Designing a nanobody against a DUF4440 domain-containing protein

The starting design is a 120-residue nanobody (VHH) set against a DUF4440 domain-containing protein from Hyphomicrobiales. Nothing was measured: all structures and outcomes here are computed predictions.

Target sequence: MSTSDPGAEHEAEVPSLSDLFDDYATAYDDYEPQALADCFAYPCTIWQFGKGNVFADEEELLENIEALFGVLEREEVVHTRYEILHQAISGDTAHATLHWTHEREGGEEAMSFACHYLLIRDDDQWLVASIVNE

Starting nanobody: QLQLVESGGGLVQAGGSLRLSCTASGRTFDMGWFRQGPGKEREFVARINWNGGSTYYADSVKGRFTISRDNAKNTLYLQMNSLKSEDTAVYYCAALAALLVSSEVDYDSWGKGTRVTVSS

Backbone model:
């Protein structure tokens, strides 16, 4: 809680949310569905288009990731970057709001959007448990 | 990946009716109908959200066409009434099937189309 707590600062070997989202963005850059799926807890939920979607296991989410990467490839996306707009960590739980940007060759923006995450920590790794995508 | 198969096209006289169907091979969210007439660009016809609660129509078909869906059968419908010669086109089914697509304005899956010919 407090950033002035010497014990918490001294022993902070917990991966940051940036560690997770760097892996997440790299999975997009490499077009590696398994690497992206490894960033999630299961079951997980994604809310988009006004609908809640439950992915009971990795295989179900991989089907969506393959479709997602197909769209990104069609749009000629070659780089994906993010900015954390807001985050809060409480023990083994966290939430974050990110702004994502997908870019084409030469840095031209193909698309950008904000996305909200609920995260849990398991075995010193942050994992996405829920997403709300506007 | 996701396959969309349209059916129900054919030859019909002006003033007649026709019902198009589109069957999806898997999960879909928002869906729509587009059409491309001879020598024309593809144009929007109608769209429907994932649960059927929101529909939207191009002005040229409003009041004559009705979009609907049956999610239990993964099927989208277009009821076309009071058909006119200018409705002659290849009609395409389109769907959003991928979550986490940011812009969501563009449909990510398309059918091969079904031809509708309206004779005078």

Numbering is sequential along each chain, with no antibody scheme. The binder's Leu99 and Leu100 rest on a largely hydrophobic patch of target strands and helix, including Ile46, Phe55, Leu68 and Ile131. Its Val101 touches target Val71 and makes a backbone hydrogen bond to target Gln48. Binder Phe29 and Trp50 lie by target Phe49 and Lys51.

1. Problem: Is the mutant with p.Ala98Asp and p.Val101Gln a better binder than the starting design? Solution: No, it is predicted to be poorer. Binder Ala98 and Val101 originally meet target Ala67 and Val71, respectively, while the mutant cannot be placed reliably. Polar side chains may suit this nonpolar helix face badly, though either substitution could be responsible.

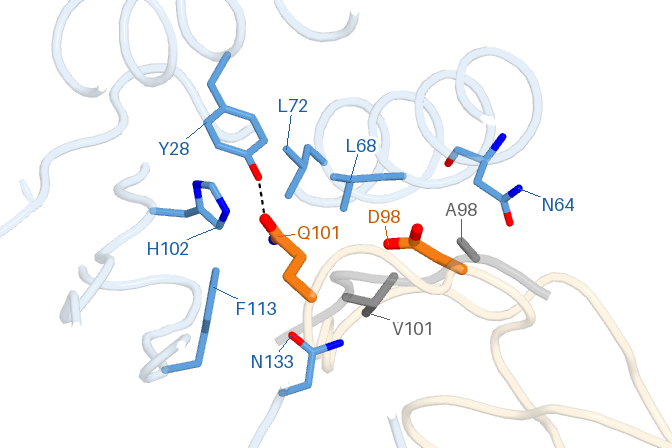
The p.Ala98Asp and p.Val101Gln sites, with old side chains gray, new ones orange, and target residues, including Asn64, Leu68 and Phe113, blue. These views use one predicted model apiece and draw its polar contacts as dashes; the text counts only contacts that most of the models share.

2. Problem: Will the target be bound less tightly after p.Leu96Gln and p.Ser103Arg? Solution: No, more tightly in the model, and both are carried forward. Binder position 96 touches target Phe49 before and after. Arg103 also reaches that ring, whereas Ser103 has no lasting contact. Elsewhere, binder Gln1, Ser25 and Arg27 gain hydrogen bonds to target Glu66, Glu63 and Val54, while Leu99 and Leu100 give up some contacts. Arginine's long side chain may help, but so may this wider rearrangement.

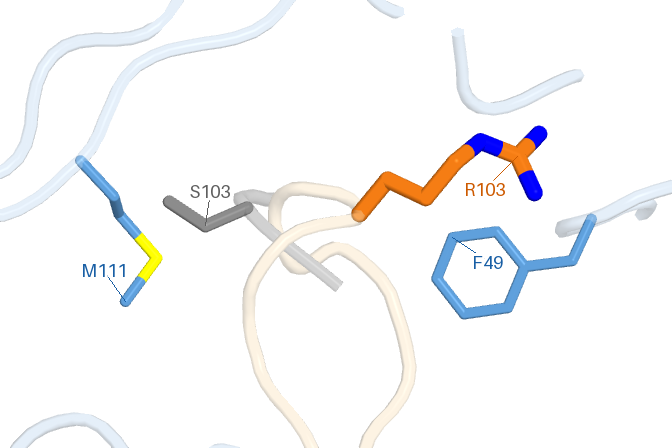
The p.Ser103Arg site with target Phe49 and Met111.

3. Problem: Where does the pair p.Phe29Tyr and p.Val101Gly belong: stronger binder, weaker binder or no change? Solution: Predicted to be much weaker than the best design so far. In that design, binder Phe29 lies against target Gln48, Phe49 and Lys51, while Val101 touches target Met111 and bonds through its backbone to Asn133. The mutant has no dependable placement. Glycine may loosen the loop, but its effect cannot be separated from tyrosine's here.

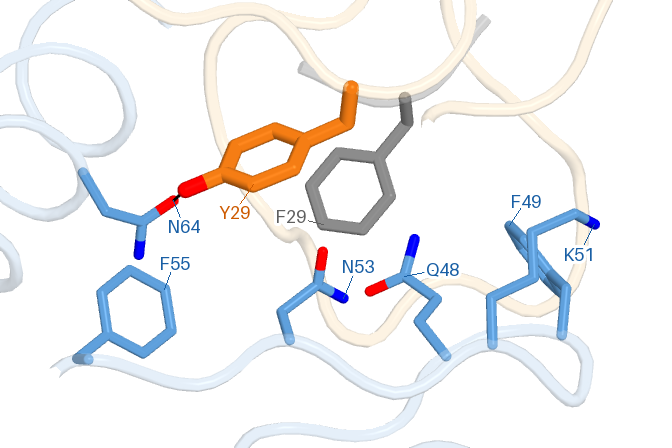
The p.Phe29Tyr site with target Gln48, Phe49, Lys51 and Asn53.

4. Problem: What is the verdict on p.Arg27Asp with p.Arg103Glu? Solution: Unfavourable, with far weaker predicted binding. Binder Arg27 forms a salt bridge with target Glu60, hydrogen bonds to Val54 and Asn64, and rests on Asn53 and Phe55. Binder Arg103 leans on target Phe49. The mutant's position is uncertain, but an aspartate near Glu60 would plausibly turn attraction into repulsion. Either charge reversal may contribute.

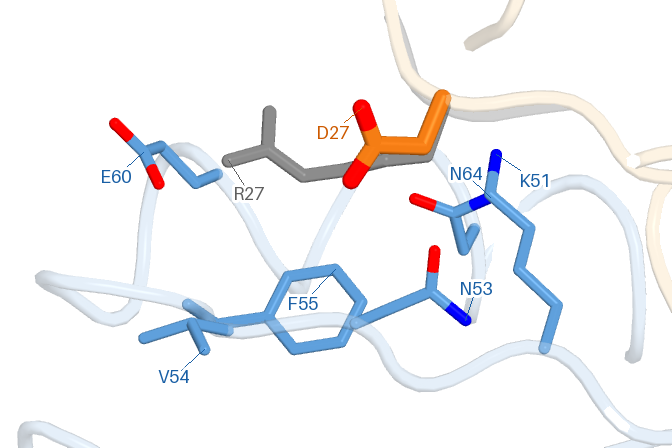
The p.Arg27Asp site, overlaid on the earlier design's pose, with target Asn53, Val54, Phe55 and Glu60.

5. Problem: Do p.Trp50Ser and p.Asp106Gly improve on the best design so far? Solution: Yes, this is the better binder by prediction, and both are kept. Binder Trp50 bonds to the backbone of target Phe49 and contacts Gly50 and Lys51, whereas Ser50 only grazes Asn53. Binder position 106 has no persistent contact in either form. Leu99 gains packing against target Gln48 and Asn53, and hydrogen bonds shift or disappear elsewhere. The contacts do not clearly explain the gain.

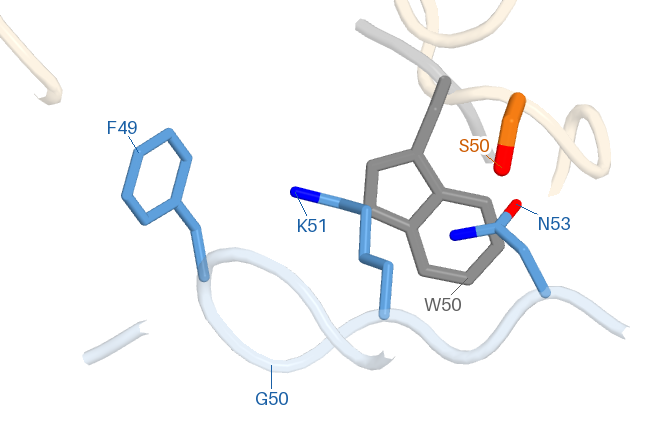
The p.Trp50Ser site with target Phe49, Gly50, Lys51 and Asn53.

6. Problem: On this updated design, will p.Phe29Tyr and p.Val101Gly loosen binding? Solution: Yes, the modelled hold is far looser. Binder Tyr29 retains contact with target Asn53 and adds a hydrogen bond to Asn64. Val101 meets target Val71 and bonds through its backbone to Asn133, but Gly101 merely brushes the surface. Neighbouring Leu100 loses target Ile46 and Ile131, suggesting that valine helps seat the loop.

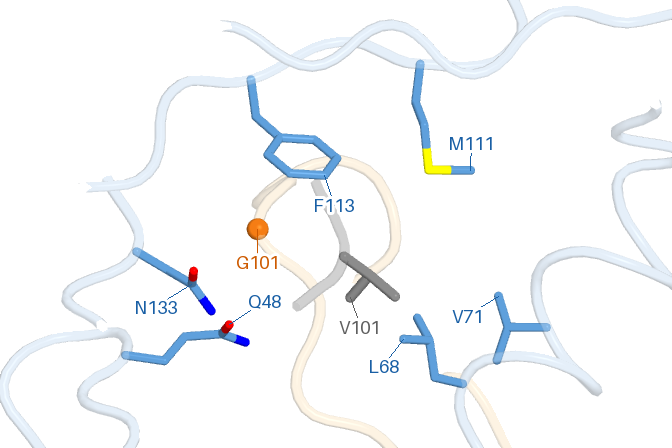
The p.Val101Gly site with target Gln48, Val71, Phe113 and Asn133.

7. Problem: Stronger, weaker or unchanged: which describes p.Val101Gly with p.Val105Ile? Solution: Computed binding is much weaker. Binder Ile105 keeps valine's contact with target Met111 but trades Val71 for Glu75. Gly101 loses target Val71 and the Asn133 bond, and Leu100 again leaves Ile46 and Ile131. New packing by binder Phe29 and Ser102 apparently cannot replace these central contacts.

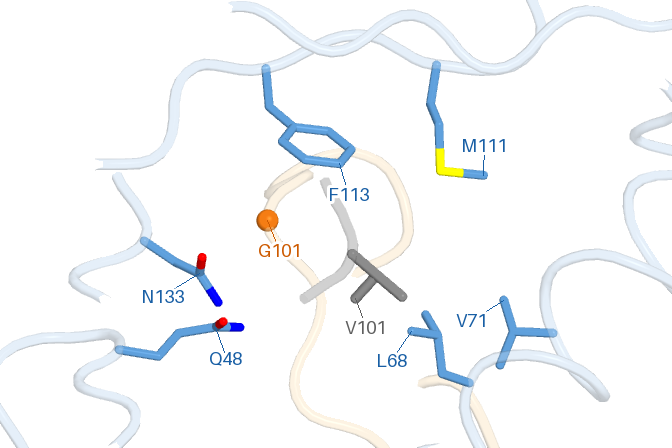
The p.Val101Gly site amid target Leu68, Val71, Met111 and Asn133.

8. Problem: How do p.Phe29Tyr and p.Asn51Asp fare? Solution: They are neutral, with predicted binding about unchanged, and neither is kept. Either ring at binder position 29 rests on target Asn53. Asp51 forms a salt bridge with target Lys51 where Asn51 has no stable partner, yet no net gain follows. Tyrosine seems tolerated, which points to glycine as the trouble in mutant 6, unless Asp51 masks a cost here.

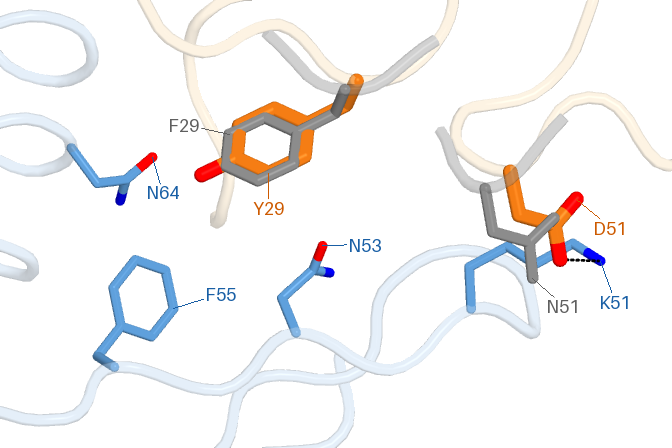
The p.Phe29Tyr and p.Asn51Asp sites with target Lys51, Asn53, Phe55 and Asn64.

9. Problem: Does the mutant with p.Ala98Val and p.Val101Gly outdo the best design so far? Solution: No, it is expected to bind far more poorly. Binder Ala98 fits against target Ala67 and Leu68, with Val101 on nearby Val71. The mutant yields no trustworthy arrangement. A branched residue at 98 might crowd the helix, although Gly101 could account for the decline alone.

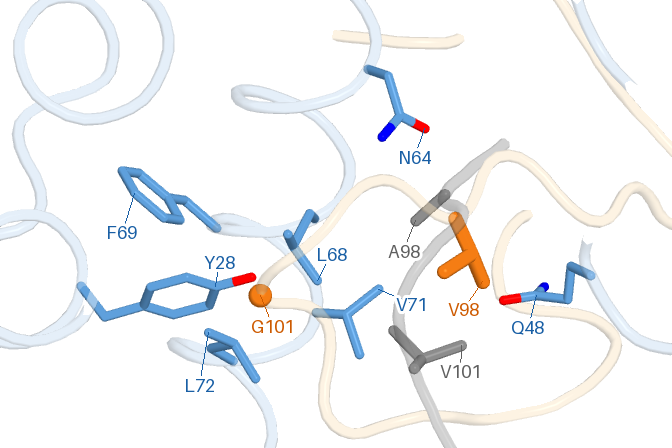
The p.Ala98Val and p.Val101Gly sites, overlaid on the earlier design's pose, with target Asn64, Leu68 and Val71.

10. Problem: Is the target held less tightly after p.Val101Gly and p.Glu104Arg? Solution: Yes, far less tightly in the prediction. Binder Arg104 bonds to the backbone of target Ala110, where Glu104 has no regular contact. However, Gly101 gives up target Val71 and the Asn133 bond, Leu100 loses target Ile131, and Val105 loses target Met111. The added bond seems too little to offset a loosened loop.

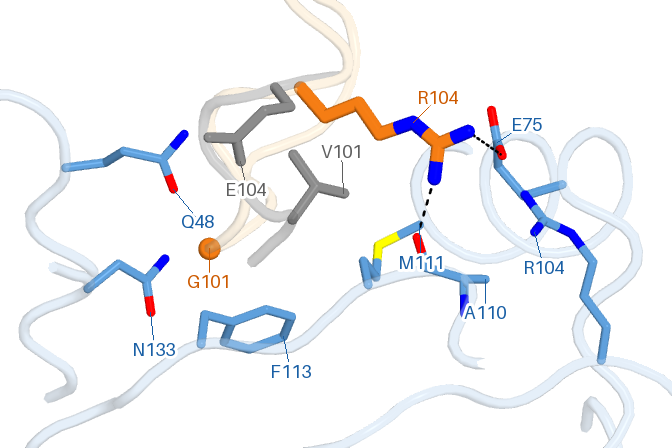
The p.Val101Gly and p.Glu104Arg sites with target Ala110, Met111, Phe113 and Asn133.

11. Problem: Should p.Ala98Thr with p.Leu99Gln be classed as stronger, weaker or no change? Solution: Much weaker, as modelled. Binder Ala98 adjoins the target helix, and Leu99 nestles among target Ile46, Gln48, Asn53, Phe55 and Asn64. No reliable complex emerges for the mutant. Burying a polar amide against isoleucine and phenylalanine is probably costly, and threonine's extra bulk may add to that.

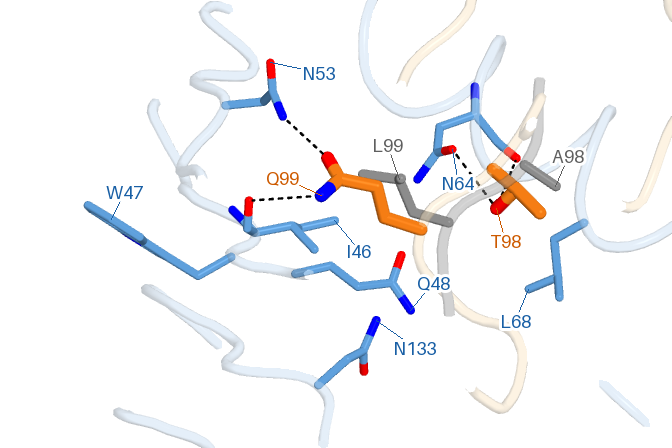
The p.Ala98Thr and p.Leu99Gln sites with target Ile46, Gln48, Asn64 and Leu68.

12. Problem: What is the verdict on p.Asp30Gly and p.Val105Gly? Solution: Unfavourable, with a large predicted loss of binding. Binder Val105 covers target Val71 and Met111, and glycine maintains neither contact. Binder position 30 has no consistent target partner before or after. Elsewhere, Arg27 exchanges hydrogen bonds for a salt bridge with target Glu63. Lost hydrophobic packing is a plausible cause, though Asp30 could matter to the binder's own shape.

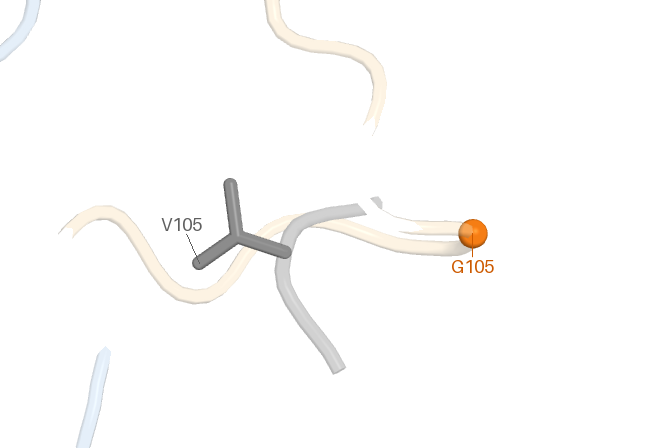
The p.Val105Gly site, with the old binder overlaid on the new pose and no target residue near enough to draw.

13. Problem: Do p.Asp30Ile and p.Val105Gln make a better binder than the best design so far? Solution: No, a far poorer one is predicted. Binder Gln105 still reaches target Val71 and Met111 and adds Glu75, while Ile30, like aspartate, makes no lasting contact. Binder Ala98 loses target Leu68, and Leu99 loses Gln48. A polar side chain may replace valine poorly even when it touches the same residues, but the removal of Asp30 again clouds the inference.

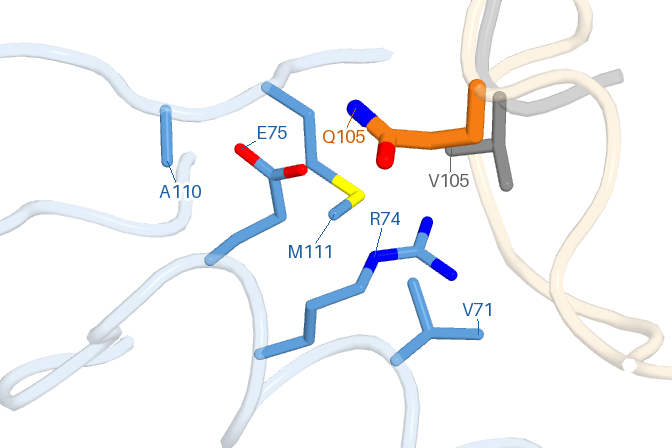
The p.Val105Gln site with target Val71, Glu75 and Met111.

14. Problem: Will binding be less tight after p.Asn49Asp and p.Asn51Asp? Solution: No, it is computed to be tighter, and both are carried forward. Binder Asn49 only skims target Lys51, whereas Asp49 lies against it and forms a salt bridge. Binder position 51 has no sustained contact in either design. Charge pairing through Asp49 is the likeliest explanation, although that substitution is not tested alone.

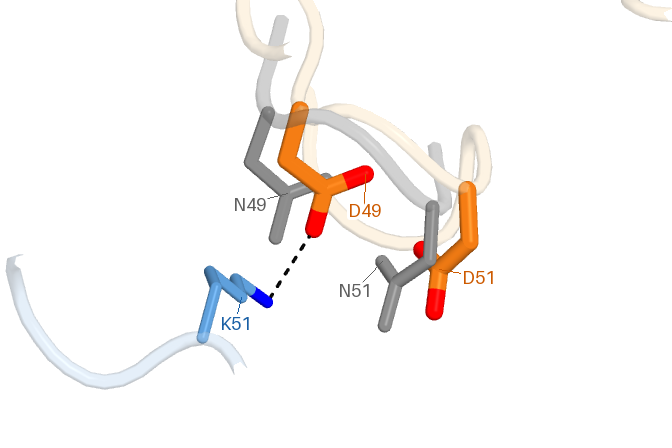
The p.Asn49Asp and p.Asn51Asp sites with target Lys51.

15. Problem: With those aspartates in place, do p.Phe29Tyr and p.Val101Gly give stronger, weaker or unchanged binding? Solution: Weaker, by prediction. Binder Tyr29 keeps the contact with target Asn53, and Asp51 gains a salt bridge to target Lys51. Yet Gly101 loses target Val71 and the Asn133 bond, Leu100 leaves target Ile46 and Ile131, and Val105 leaves Val71. The loop again appears to depend on Val101.

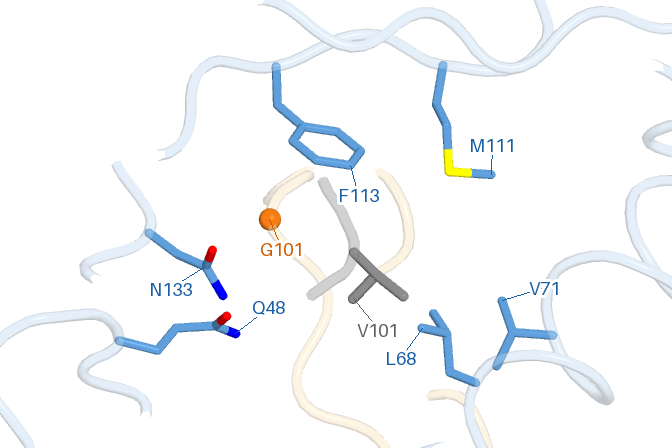
The p.Val101Gly site beside target Gln48, Val71, Phe113 and Asn133.

The best design overall is mutant 14, which carries p.Asn49Asp, p.Trp50Ser, p.Asn51Asp, p.Leu96Gln, p.Ser103Arg and p.Asp106Gly. It is predicted to bind far better than the start, with moderate confidence in the modelled interface.

Final nanobody: QLQLVESGGGLVQAGGSLRLSCTASGRTFDMGWFRQGPGKEREFVARIDSDGGSTYYADSVKGRFTISRDNAKNTLYLQMNSLKSEDTAVYYCAAQAALLVSREVGYDSWGKGTRVTVSS

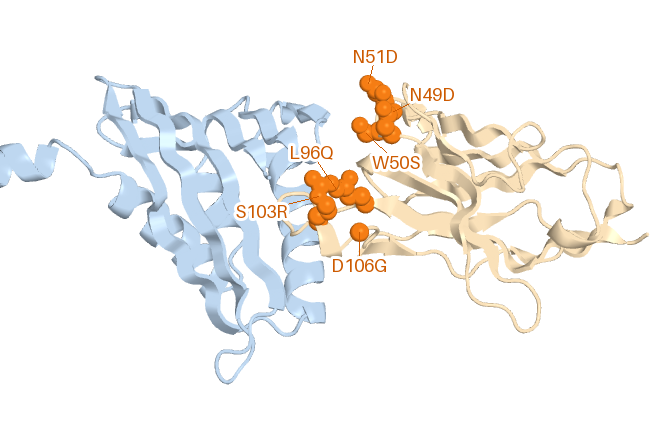
The whole final complex, with the target pale blue, the binder pale orange and side chains that differ from the start as orange spheres.

Against this target, the predictions favour a hydrophobic binder loop: small Ala98 against the helix, Leu99 and Leu100 around target Ile46, and Val101 and Val105 on target Val71. Around that centre they favour complementary charges, with binder Arg27 by target Glu60 and binder Asp49 by target Lys51. Binder Arg103 rests on target Phe49, position 29 appears to accept phenylalanine or tyrosine, and position 50 needs no large ring.

The predictions most consistently disfavour glycine at binder position 101, which no accompanying substitution rescues. They also caution against polar residues at 99, 101 or 105, glycine at 105, larger residues at 98, replacing Asp30, and acidic residues at 27 and 103. Because the substitutions come in pairs, each single-position preference remains an inference.